The target was a Rieske domain-containing protein: MQYEQAQSMSVVYNLGLATRVPLGEGRTFTVGERTVAVFRTRSGALLATQAECPHQRGPLADGLLGGNVLVCPLHGYKFDIKTGLAVGHACGSLKTYTVELSDREEILLRVEDS

The starting antibody Fv, numbered sequentially along each of VH and VL, was: VH: DVQLQESGPSLVKPSQTLSLTCSVTGDPDAVEYWSWIRKFPGNRLEYMGYVNYEGDTAYNPSLKSRISITRDTSKNQYYLDLNSVTTEDTATYYCANYRGEYWGQGTLVTVSA VL: DIVLTQSPATLSVTPGNSVSLSCRASQSVSEQLHWYQQKSHESPRLLIKYASERLSGIPSRFRGRGRGTRFRLSINSVETEDFGMYFCQQDWDFPATFGGGTKLEIK

This is the structural model for those sequences.
């Protein structure tokens, strides 16, 4: 489901109820022609990244999220999930997305567009 | 508004250590990564490395044993040390946040006998 | 390291005309290709992130597109303030790397 704003420089997708993402876990969503991993912290905050790790496309939704740090399940590379930047040893970065809850507890994902 | 300013010597002799300071003002995000980038004569840009808010670093392998990036969070200052410089290290040095949203003005460092 | 090749090296254009700048990556960088402008005696300025996302304050005449290995920056109706150097940059793999630049100059 997609919300369209005429030339607002972004598109908002409604990904359904937040309960689709259990607390402390992540899930992968198809968003247009891309895939996005959405995480829900144990405090209920929503975070979103690209679905695949830059190294060998590890499935980030299956990773461990502790505080702001996402750990890729394949090789243990760590990323600051708010910025997408690698933590510790050098590796590529992650694209992140703005995500929030609607008044109906739905996941609203913003995708920026030129 | 975040502002960055590089400071340090403009002339360094070969074999010495180049040491630069990046001073950050304007209340940057606490989770920012601070980077050093240099521009050689002829417009070639090279990413040198970063330090993050927890003190972790990553360095371009081309510089690995020669480079050190450190910080003093109480002063909002970030430091570059580049050891054993040669004339090939002559460049304009910039500090910037990793995502490239904020850059200092740049400082030209000439390595010459 | 991922090599970014920019072409042409120099573009001469009369203000009011449009141009397109090319950046080619030696391997896929997905969408993680960013565009910078650098005018004489100034620091680089980020224009476009993630191939197509303009930063706040960047005029709509700047438009980026591409994915994978081939990217373009278009400038519709070039203004006199647009002349300078343009660099592409990737951060898909570390170290981040820059293209060699395209100089946009007045014809």
């Amino acid at each position: 489901m997609q919300y369209e704003q005429a030339q607002s420089m972004s598109v908002v997708y409604n990904l359904g109820l937040a309960t689709r993402v259990p607390l402390g876990e992540g899930r992968t969503f198809t968003v247009g022609e891309r895939t996005v991993a959405v995480f829900r912290t144990r405090s209920g905050a929503l975070l979103a990244t690209q679905a695949e790790c830059p190294h060998q496309r590890g499935p980030l939704a299956d990773g461990l999220l502790g505080g702001n740090v996402l750990v890729c399940p394949l090789h243990g590379y760590k990323f600051d999930i708010k910025t997408g930047l690698a933590v510790g040893h050098a590796c590529g970065s992650l694209k992140t997305y703005t995500v929030e809850l609607s008044d109906r507890e739905e996941i609203l994902l913003r995708v920026e567009d030129s | 508004d975040v502002q960055l300013q590089e400071s340090g010597p403009s002339l360094v002799k070969p074999s010495q250590t180049l040491s630069l300071t990046c001073s950050v003002t304007g209340d940057p995000d606490a989770v920012e990564y601070w980077s050093w980038i240099r521009k050689f004569p002829g417009n070639r840009l090279e990413y040198m490395g970063y330090v993050n808010y927890e003190g972790d670093t990553a360095y371009n392998p081309s510089l690995k044993s020669r480079i050190s990036i450190t910080r003093d969070t109480s002063k909002n200052q970030y430091y570059l040390d580049l050891n054993s410089v040669t004339t090939e290290d002559t460049a304009t040095y910039y500090c910037a946040n990793y995502r490239g949203e904020y850059w200092g003005q740049g400082t030209l460092v000439t390595v010459s006998a | 390291d991922i090599v970014l090749t920019q072409s042409p090296a120099t573009l001469s254009v009369t203000p009011g005309n449009s141009v397109s700048l090319s950046c080619r990556a030696s391997q896929s960088v997905s969408e993680q290709l960013h565009w910078y402008q650098q005018k004489s005696h100034e620091s680089p300025r980020l224009l476009i992130k993630y191939a197509s996302e303009r930063l706040s304050g960047i005029p709509s005449r700047f438009r980026g597109r591409g994915r994978g290995t081939r990217f373009r920056l278009s400038i519709n109706s070039v203004e006199t303030e647009d002349f300078g150097m343009y660099f592409c940059q990737q951060d898909w793999d570390f170290p981040a790397t820059f293209g060699g630049g395209t100089k946009l100059e007045i014809k």

Every structure and binding outcome described here was predicted computationally, not measured.

After VH E54D, the binder was predicted to hold the target about as tightly as the starting design did. Neither glutamate nor the shorter aspartate made a lasting target contact from this CDR-H2 position, which probably explains the indifference. The starting sequence remained the working design.

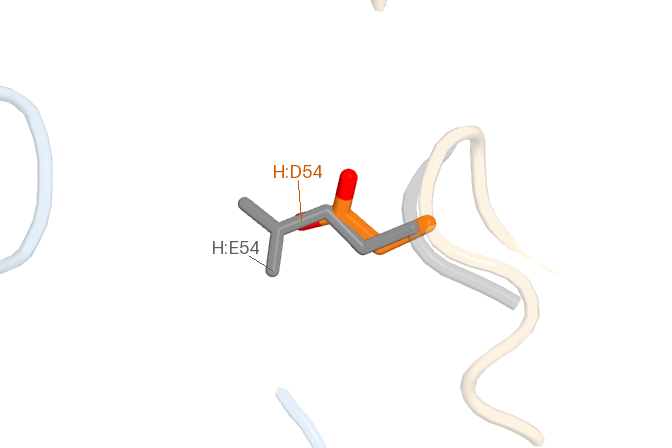
VH E54D, with the old side chain in gray and the new one in orange; target residues, blue in the close-ups, are too distant to be drawn here. Dashes in these pictures mark polar contacts in a single prediction; the discussion ignores those that don't recur across predictions.

VH V31I yielded a mutant expected to grip the target about as firmly as the working design. Isoleucine rested against target Thr83 from CDR-H1 as valine had, so the extra carbon found no new partner, while VH Tyr33 lost a hydrogen bond to the backbone of target Leu85. Valine was retained.

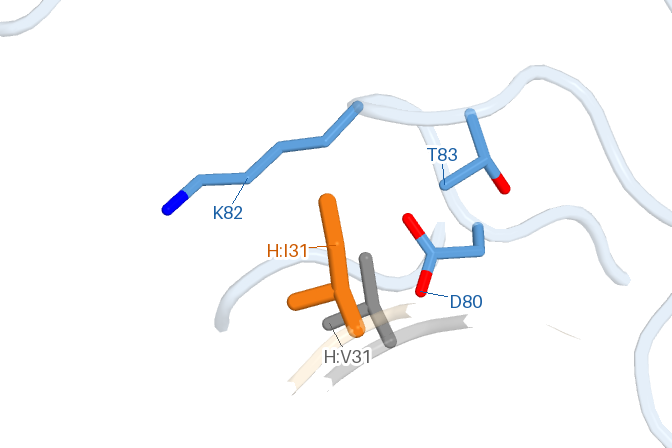
VH V31I beside target Asp80, Lys82 and Thr83.

Once VL Q32L was made, the modelled interaction was strengthened, and this mutant became the working design. In CDR-L1, glutamine had hydrogen-bonded to the backbone and side chain of target Ser93, whereas leucine simply lay against that residue. VH Tyr33, VH Tyr50 and VL Asp91 also gave up hydrogen bonds, to target Leu85, Ala86 and Ser93 respectively. Leucine may cost less to bury than glutamine, but the contacts alone did not explain the gain.

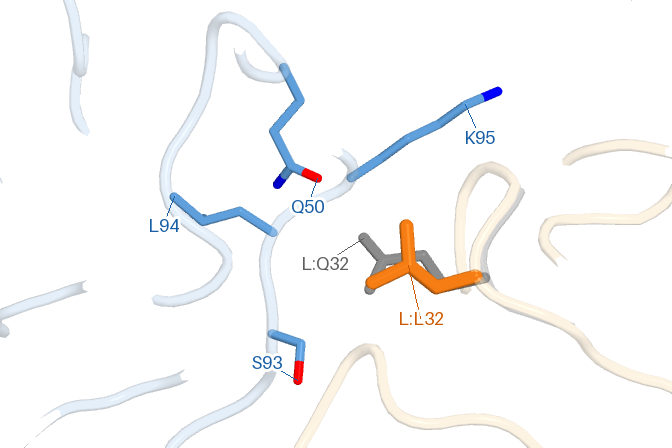
VL Q32L with target Gln50, Ser93, Leu94 and Lys95.

The VH Y50K/VL R54E mutant was predicted to lose much of the working design's affinity and was dropped. It could not be placed reliably on the target. Beforehand, VH Tyr50 in CDR-H2 had hydrogen-bonded to the backbone of target His89, while VL Arg54 in CDR-L2 had only grazed target Gln7 and Ser8. Exchanging an engaged aromatic residue for a flexible cation seemed the likelier cause, although the substitutions were not separated.

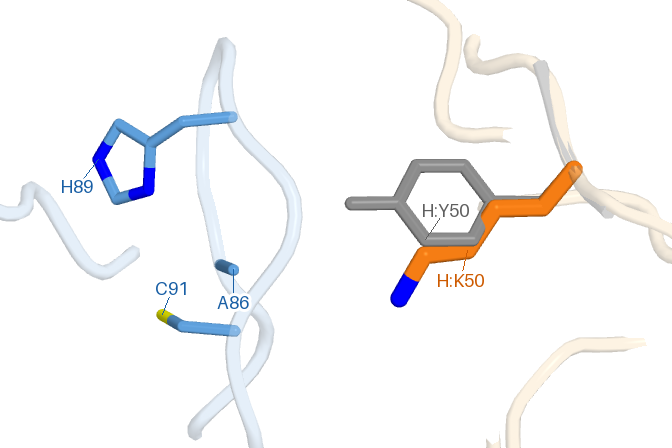
VH Y50K, laid onto the earlier design's pose, with target Ala86, His89 and Cys91.

After VH D56F, the binder held the target more tightly in the prediction, and the substitution was carried forward. Aspartate in CDR-H2 had touched only target Gly88, but phenylalanine covered both Gly88 and His89. A flat ring plausibly suited the exposed backbone around a glycine better than a carboxylate did. Elsewhere, VL Glu31 and VL Leu32 gained packing against target Arg34 and Leu94 respectively, while VH Tyr33 lost its packing against target Ala86 and VH Tyr53 its hydrogen bond to target Asp80.

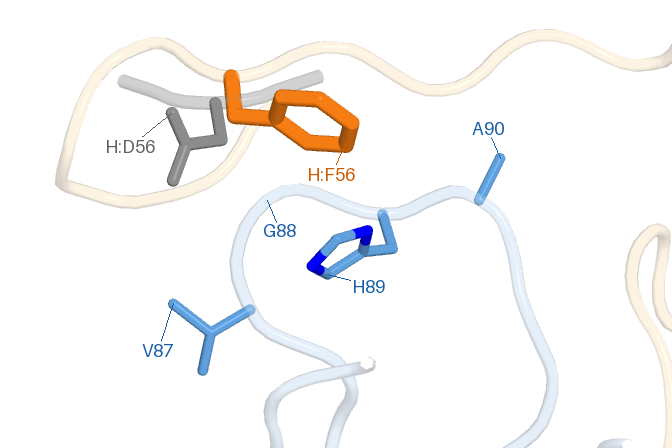
VH D56F with target Val87, Gly88, His89 and Ala90.

VL E53N/W92Y yielded a binder predicted to grip less firmly than the working design, so it was set aside. Asparagine in CDR-L2 stayed against target Glu112 but could not keep the salt bridge from VL Glu53 to target Lys95. In CDR-L3, tyrosine still met target Pro54, with a smaller ring than tryptophan. Either the lost charge pair or the reduced aromatic surface could have been responsible.

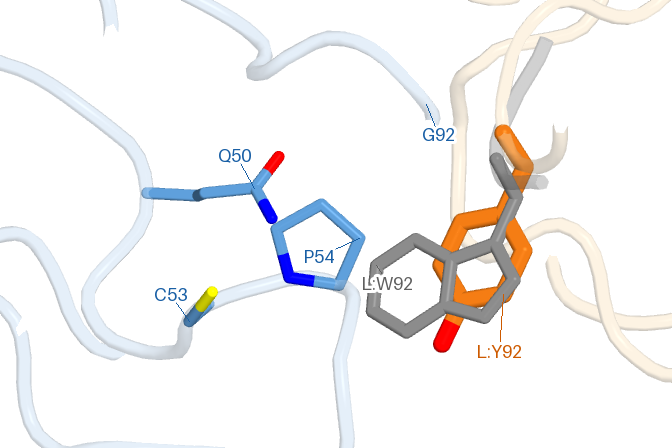
VL W92Y with target Gln50, Cys53, Pro54 and Gly92.

Once VL D91N was made, the computed interaction was severely undermined, and aspartate was kept. VL Asp91 in CDR-L3 had held target Ser93 through both backbone and side-chain hydrogen bonds; the mutant gave no dependable bound structure. Because asparagine is nearly the same size, the result suggested a need for the carboxylate's charge or its ability to accept hydrogen bonds.

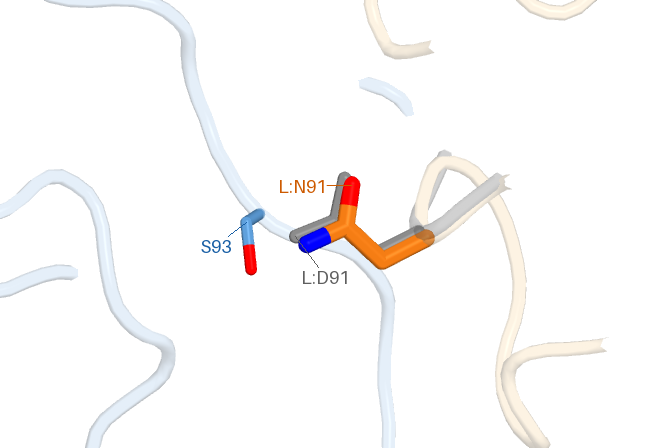
VL D91N, superimposed on the earlier design's pose, with target Ser93.

The VH F56R/VL S52K mutant was expected to lose affinity heavily and was rejected. Its position on the target was uncertain. It removed the ring covering target Gly88 and His89, along with a small CDR-L2 serine that had hydrogen-bonded to target Asp113 and, through its backbone, to Ser114. Long cationic side chains may have fitted poorly at either site or both.

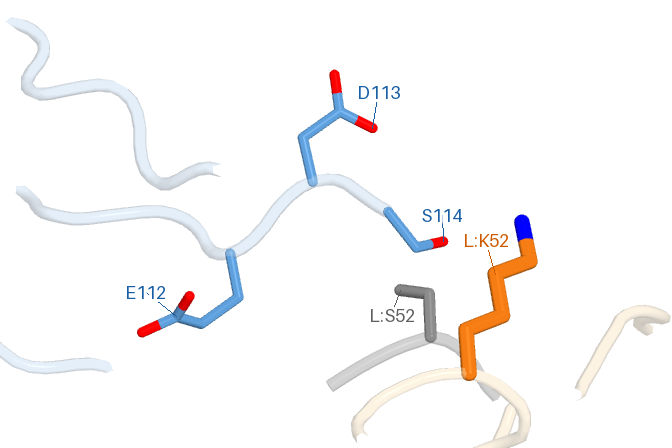
VL S52K with target Glu112, Asp113 and Ser114.

After VH F56D/VL E53D, the binder was predicted to hold on far more loosely than the working design, which stayed unchanged. Restoring VH Asp56 recovered the earlier contacts of VH Tyr33 and VH Tyr53, but sacrificed packing against target His89 and that of VL Glu31 against target Arg34. VL Asp53 still touched target Glu112 but made no salt bridge to Lys95, presumably for lack of reach. Undoing the favorable phenylalanine probably explained part of the loss, and the shorter acid may have added to it.

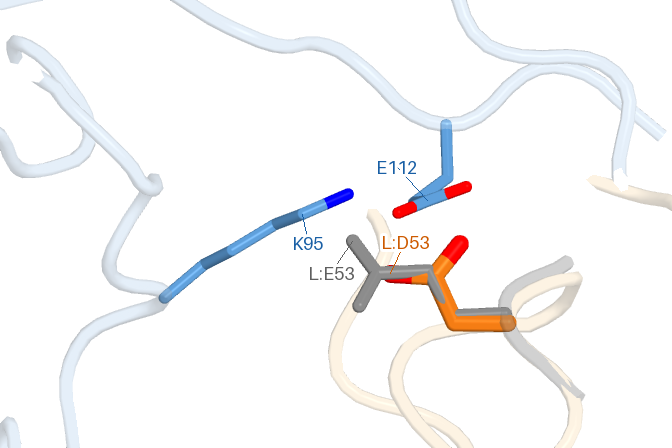
VL E53D with target Lys95 and Glu112.

VH R99Q/VL S28D yielded a mutant with a firmer predicted grip, and both substitutions entered the working design. In CDR-H3, arginine had only skimmed target Thr83 and Leu85, whereas glutamine settled against Leu85. In CDR-L1, aspartate formed a salt bridge with target Arg57 where serine had lacked a steady partner. Either new contact could have supplied the gain, which came despite VL Leu32 losing touch with target Leu94.

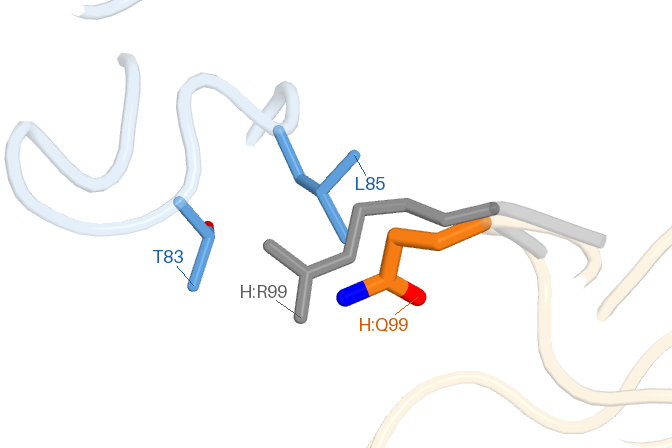
VH R99Q with target Thr83 and Leu85.

Once VH F56I/VL S52M was made, the modelled interaction weakened, and neither substitution was kept. Isoleucine reached target Gly88 but not His89, and VH Tyr50 lost its hydrogen bond to that histidine's backbone. Methionine lay against target Ser114, replacing a serine that by then only brushed Glu112. The losses at target His89 suggested that a branched aliphatic group could not stand in for the ring, although methionine may also have contributed.

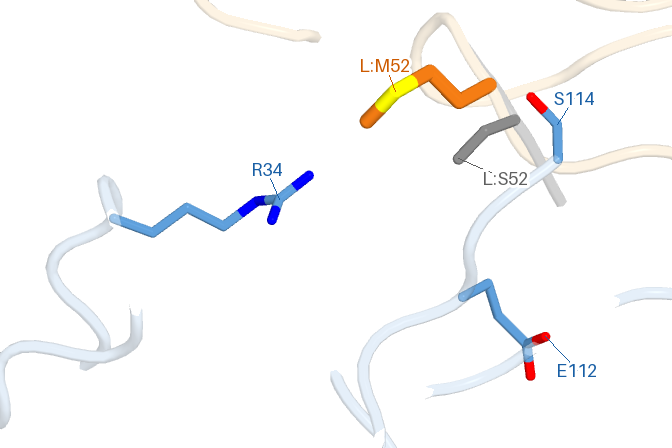
VL S52M with target Arg34, Glu112 and Ser114.

The VL L32N mutant was predicted to keep roughly the affinity of the working design, and leucine stayed. Asparagine traded packing against target Ser93 for a hydrogen bond to its backbone. VL Tyr50 gained a hydrogen bond to target Ser93 and contact with Leu94, and the backbones of VL Trp92 and target Gly92 formed a hydrogen bond. These additions may have offset the lost packing, so the position did not appear to require a hydrophobic residue.

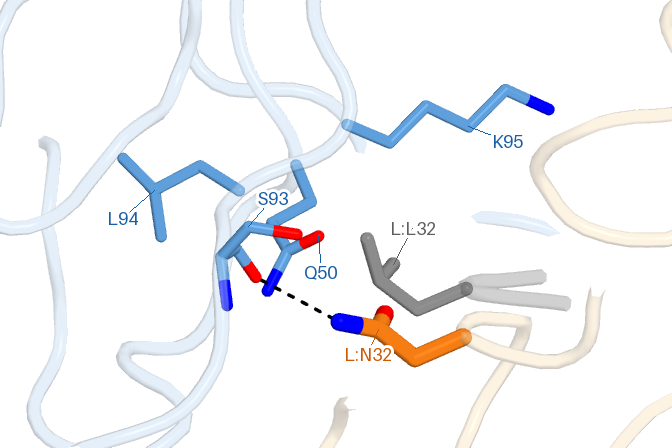
VL L32N with target Gln50, Ser93, Leu94 and Lys95.

After VL Y50T/A96P, the binder was computed to hold the target more tightly, and the pair was carried forward. Threonine in CDR-L2 preserved tyrosine's packing against target Lys95 and added a hydrogen bond to it from its own backbone. Nearby, VL Ser52 gained a hydrogen bond to the backbone of target Glu112. Neither alanine nor proline in CDR-L3 had a persistent target contact. The smaller threonine may have let its loop settle closer, or proline may have stiffened CDR-L3; neither was tested alone.

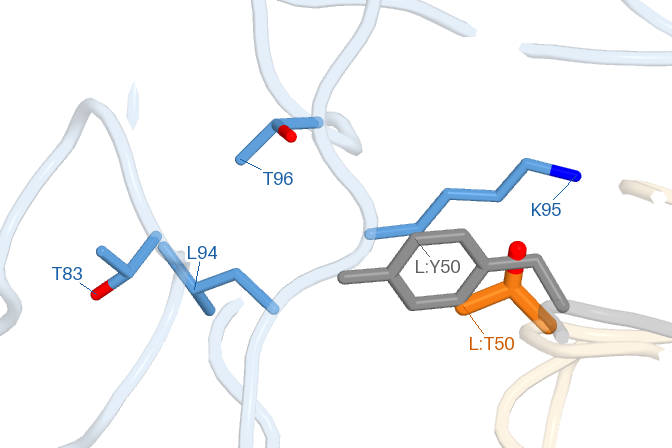
VL Y50T with target Thr83, Leu94, Lys95 and Thr96.

VH Y98I yielded a binder expected to grip far less firmly than the working design, and it was discarded. The CDR-H3 tyrosine had leaned on target Leu85, and with isoleucine no trustworthy binding arrangement emerged. Hydrophobicity alone apparently could not replace the tyrosine.

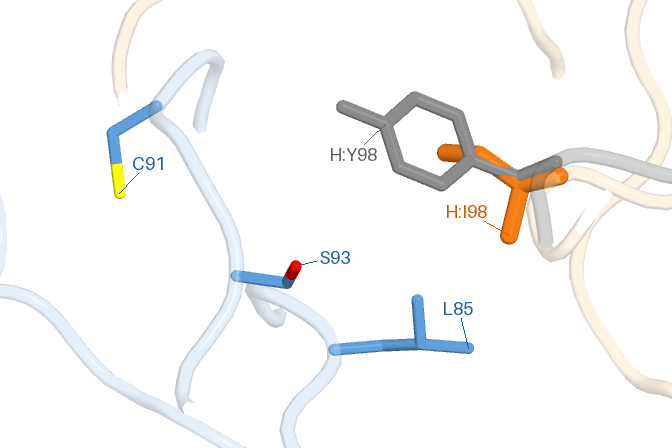
VH Y98I with target Leu85, Cys91 and Ser93.

Once VH Y98F/VL D93L was made, the predicted interaction was greatly weakened, so the working design stood. The complex was too uncertain for new contacts to be read. Phenylalanine retained the ring that had met target Leu85 but lacked the hydroxyl, while leucine replaced a CDR-L3 aspartate in marginal contact with target Gly92. The hydroxyl may have mattered, or the aspartate may have supported its loop.

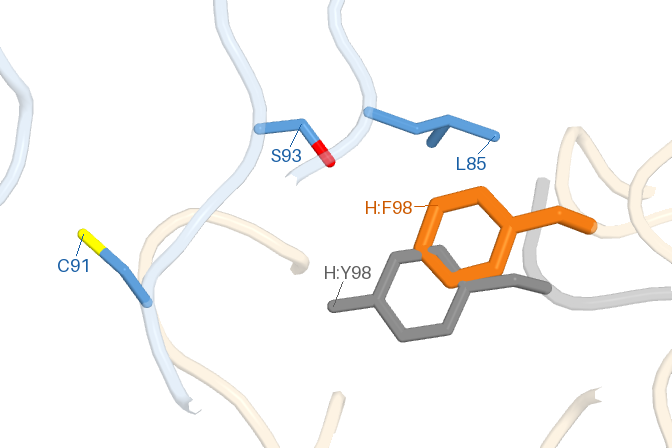
VH Y98F with target Leu85, Cys91 and Ser93.

The VH Q99M mutant suffered a large loss of predicted affinity and was not adopted. Methionine sat against target Leu85 just as glutamine had, so the contacts offered no explanation. The polar amide may have served a purpose beyond packing.

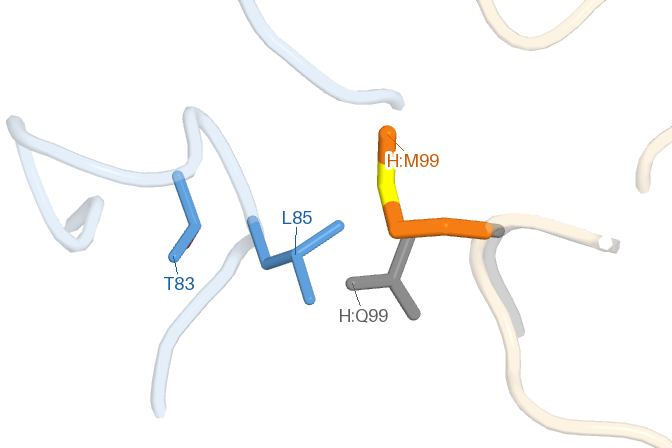
VH Q99M with target Thr83 and Leu85.

After VH Y98H/VL R54P, the modelled hold was far looser than that of the working design, and both substitutions were rejected. Histidine still met target Leu85, and the glancing contact at VL position 54 moved from target Met9 to Glu112. VL Leu32 gained packing against target Leu94 and Lys95, but VH Tyr50 lost its hydrogen bond to target His89, and framework residues VL Arg63 and VL Gly64 let go of target Ser114. The smaller ring or a proline-induced change in CDR-L2 could have caused these scattered shifts.

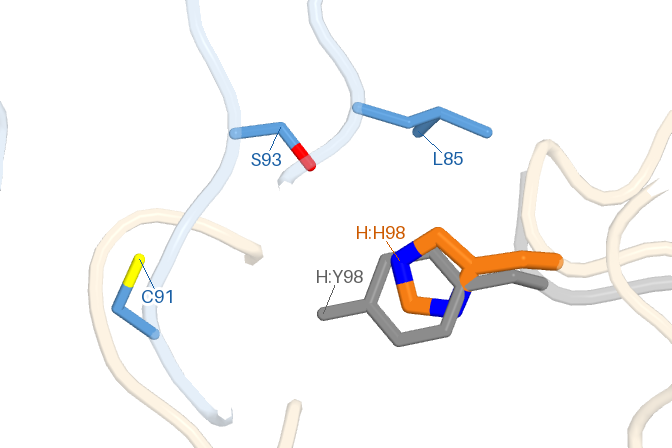
VH Y98H with target Leu85, Cys91 and Ser93.

The best design overall carried VH D56F/R99Q and VL S28D/Q32L/Y50T/A96P. It was predicted to bind far better than the start, with a confidently modelled interface: VH: DVQLQESGPSLVKPSQTLSLTCSVTGDPDAVEYWSWIRKFPGNRLEYMGYVNYEGFTAYNPSLKSRISITRDTSKNQYYLDLNSVTTEDTATYYCANYQGEYWGQGTLVTVSA VL: DIVLTQSPATLSVTPGNSVSLSCRASQDVSELLHWYQQKSHESPRLLIKTASERLSGIPSRFRGRGRGTRFRLSINSVETEDFGMYFCQQDWDFPPTFGGGTKLEIK

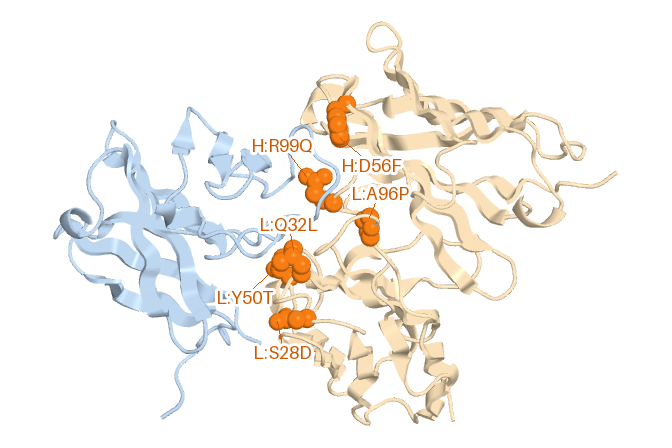
The final complex, with the target in pale blue, the binder in pale orange and the side chains that differ from the start as orange spheres.

The predictions favored a binder that followed the target loop from Leu85 to Lys95. Target Leu85 was met by VH Tyr33, VH Tyr98 and VH Gln99. Target Gly88 and His89 were best served by an aromatic ring at VH position 56, with VH Tyr50 hydrogen-bonding to the histidine's backbone. VL Phe94 covered target Ala90 and Cys91, and VL Trp92 covered target Pro54 and Arg57. Around target Ser93, the models preferred aspartate at VL position 91 and either leucine or asparagine at VL position 32.

Acidic CDR-L1 residues complemented the target's basic ones, VL Asp28 pairing with target Arg57 and VL Glu31 with target Arg34 and Lys95. VL Thr50, also against Lys95, was favored together with VL Pro96. VL Glu53 seemed worth keeping, although it was only changed in double mutants and its salt bridge was absent from the final model.

The predictions argued most directly against VL D91N, VH Y98I and VH Q99M, each very costly alone. With less certainty, they discouraged other replacements of VH Tyr98, non-aromatic residues at VH position 56, and new positive charges at VH position 50 or VL position 52.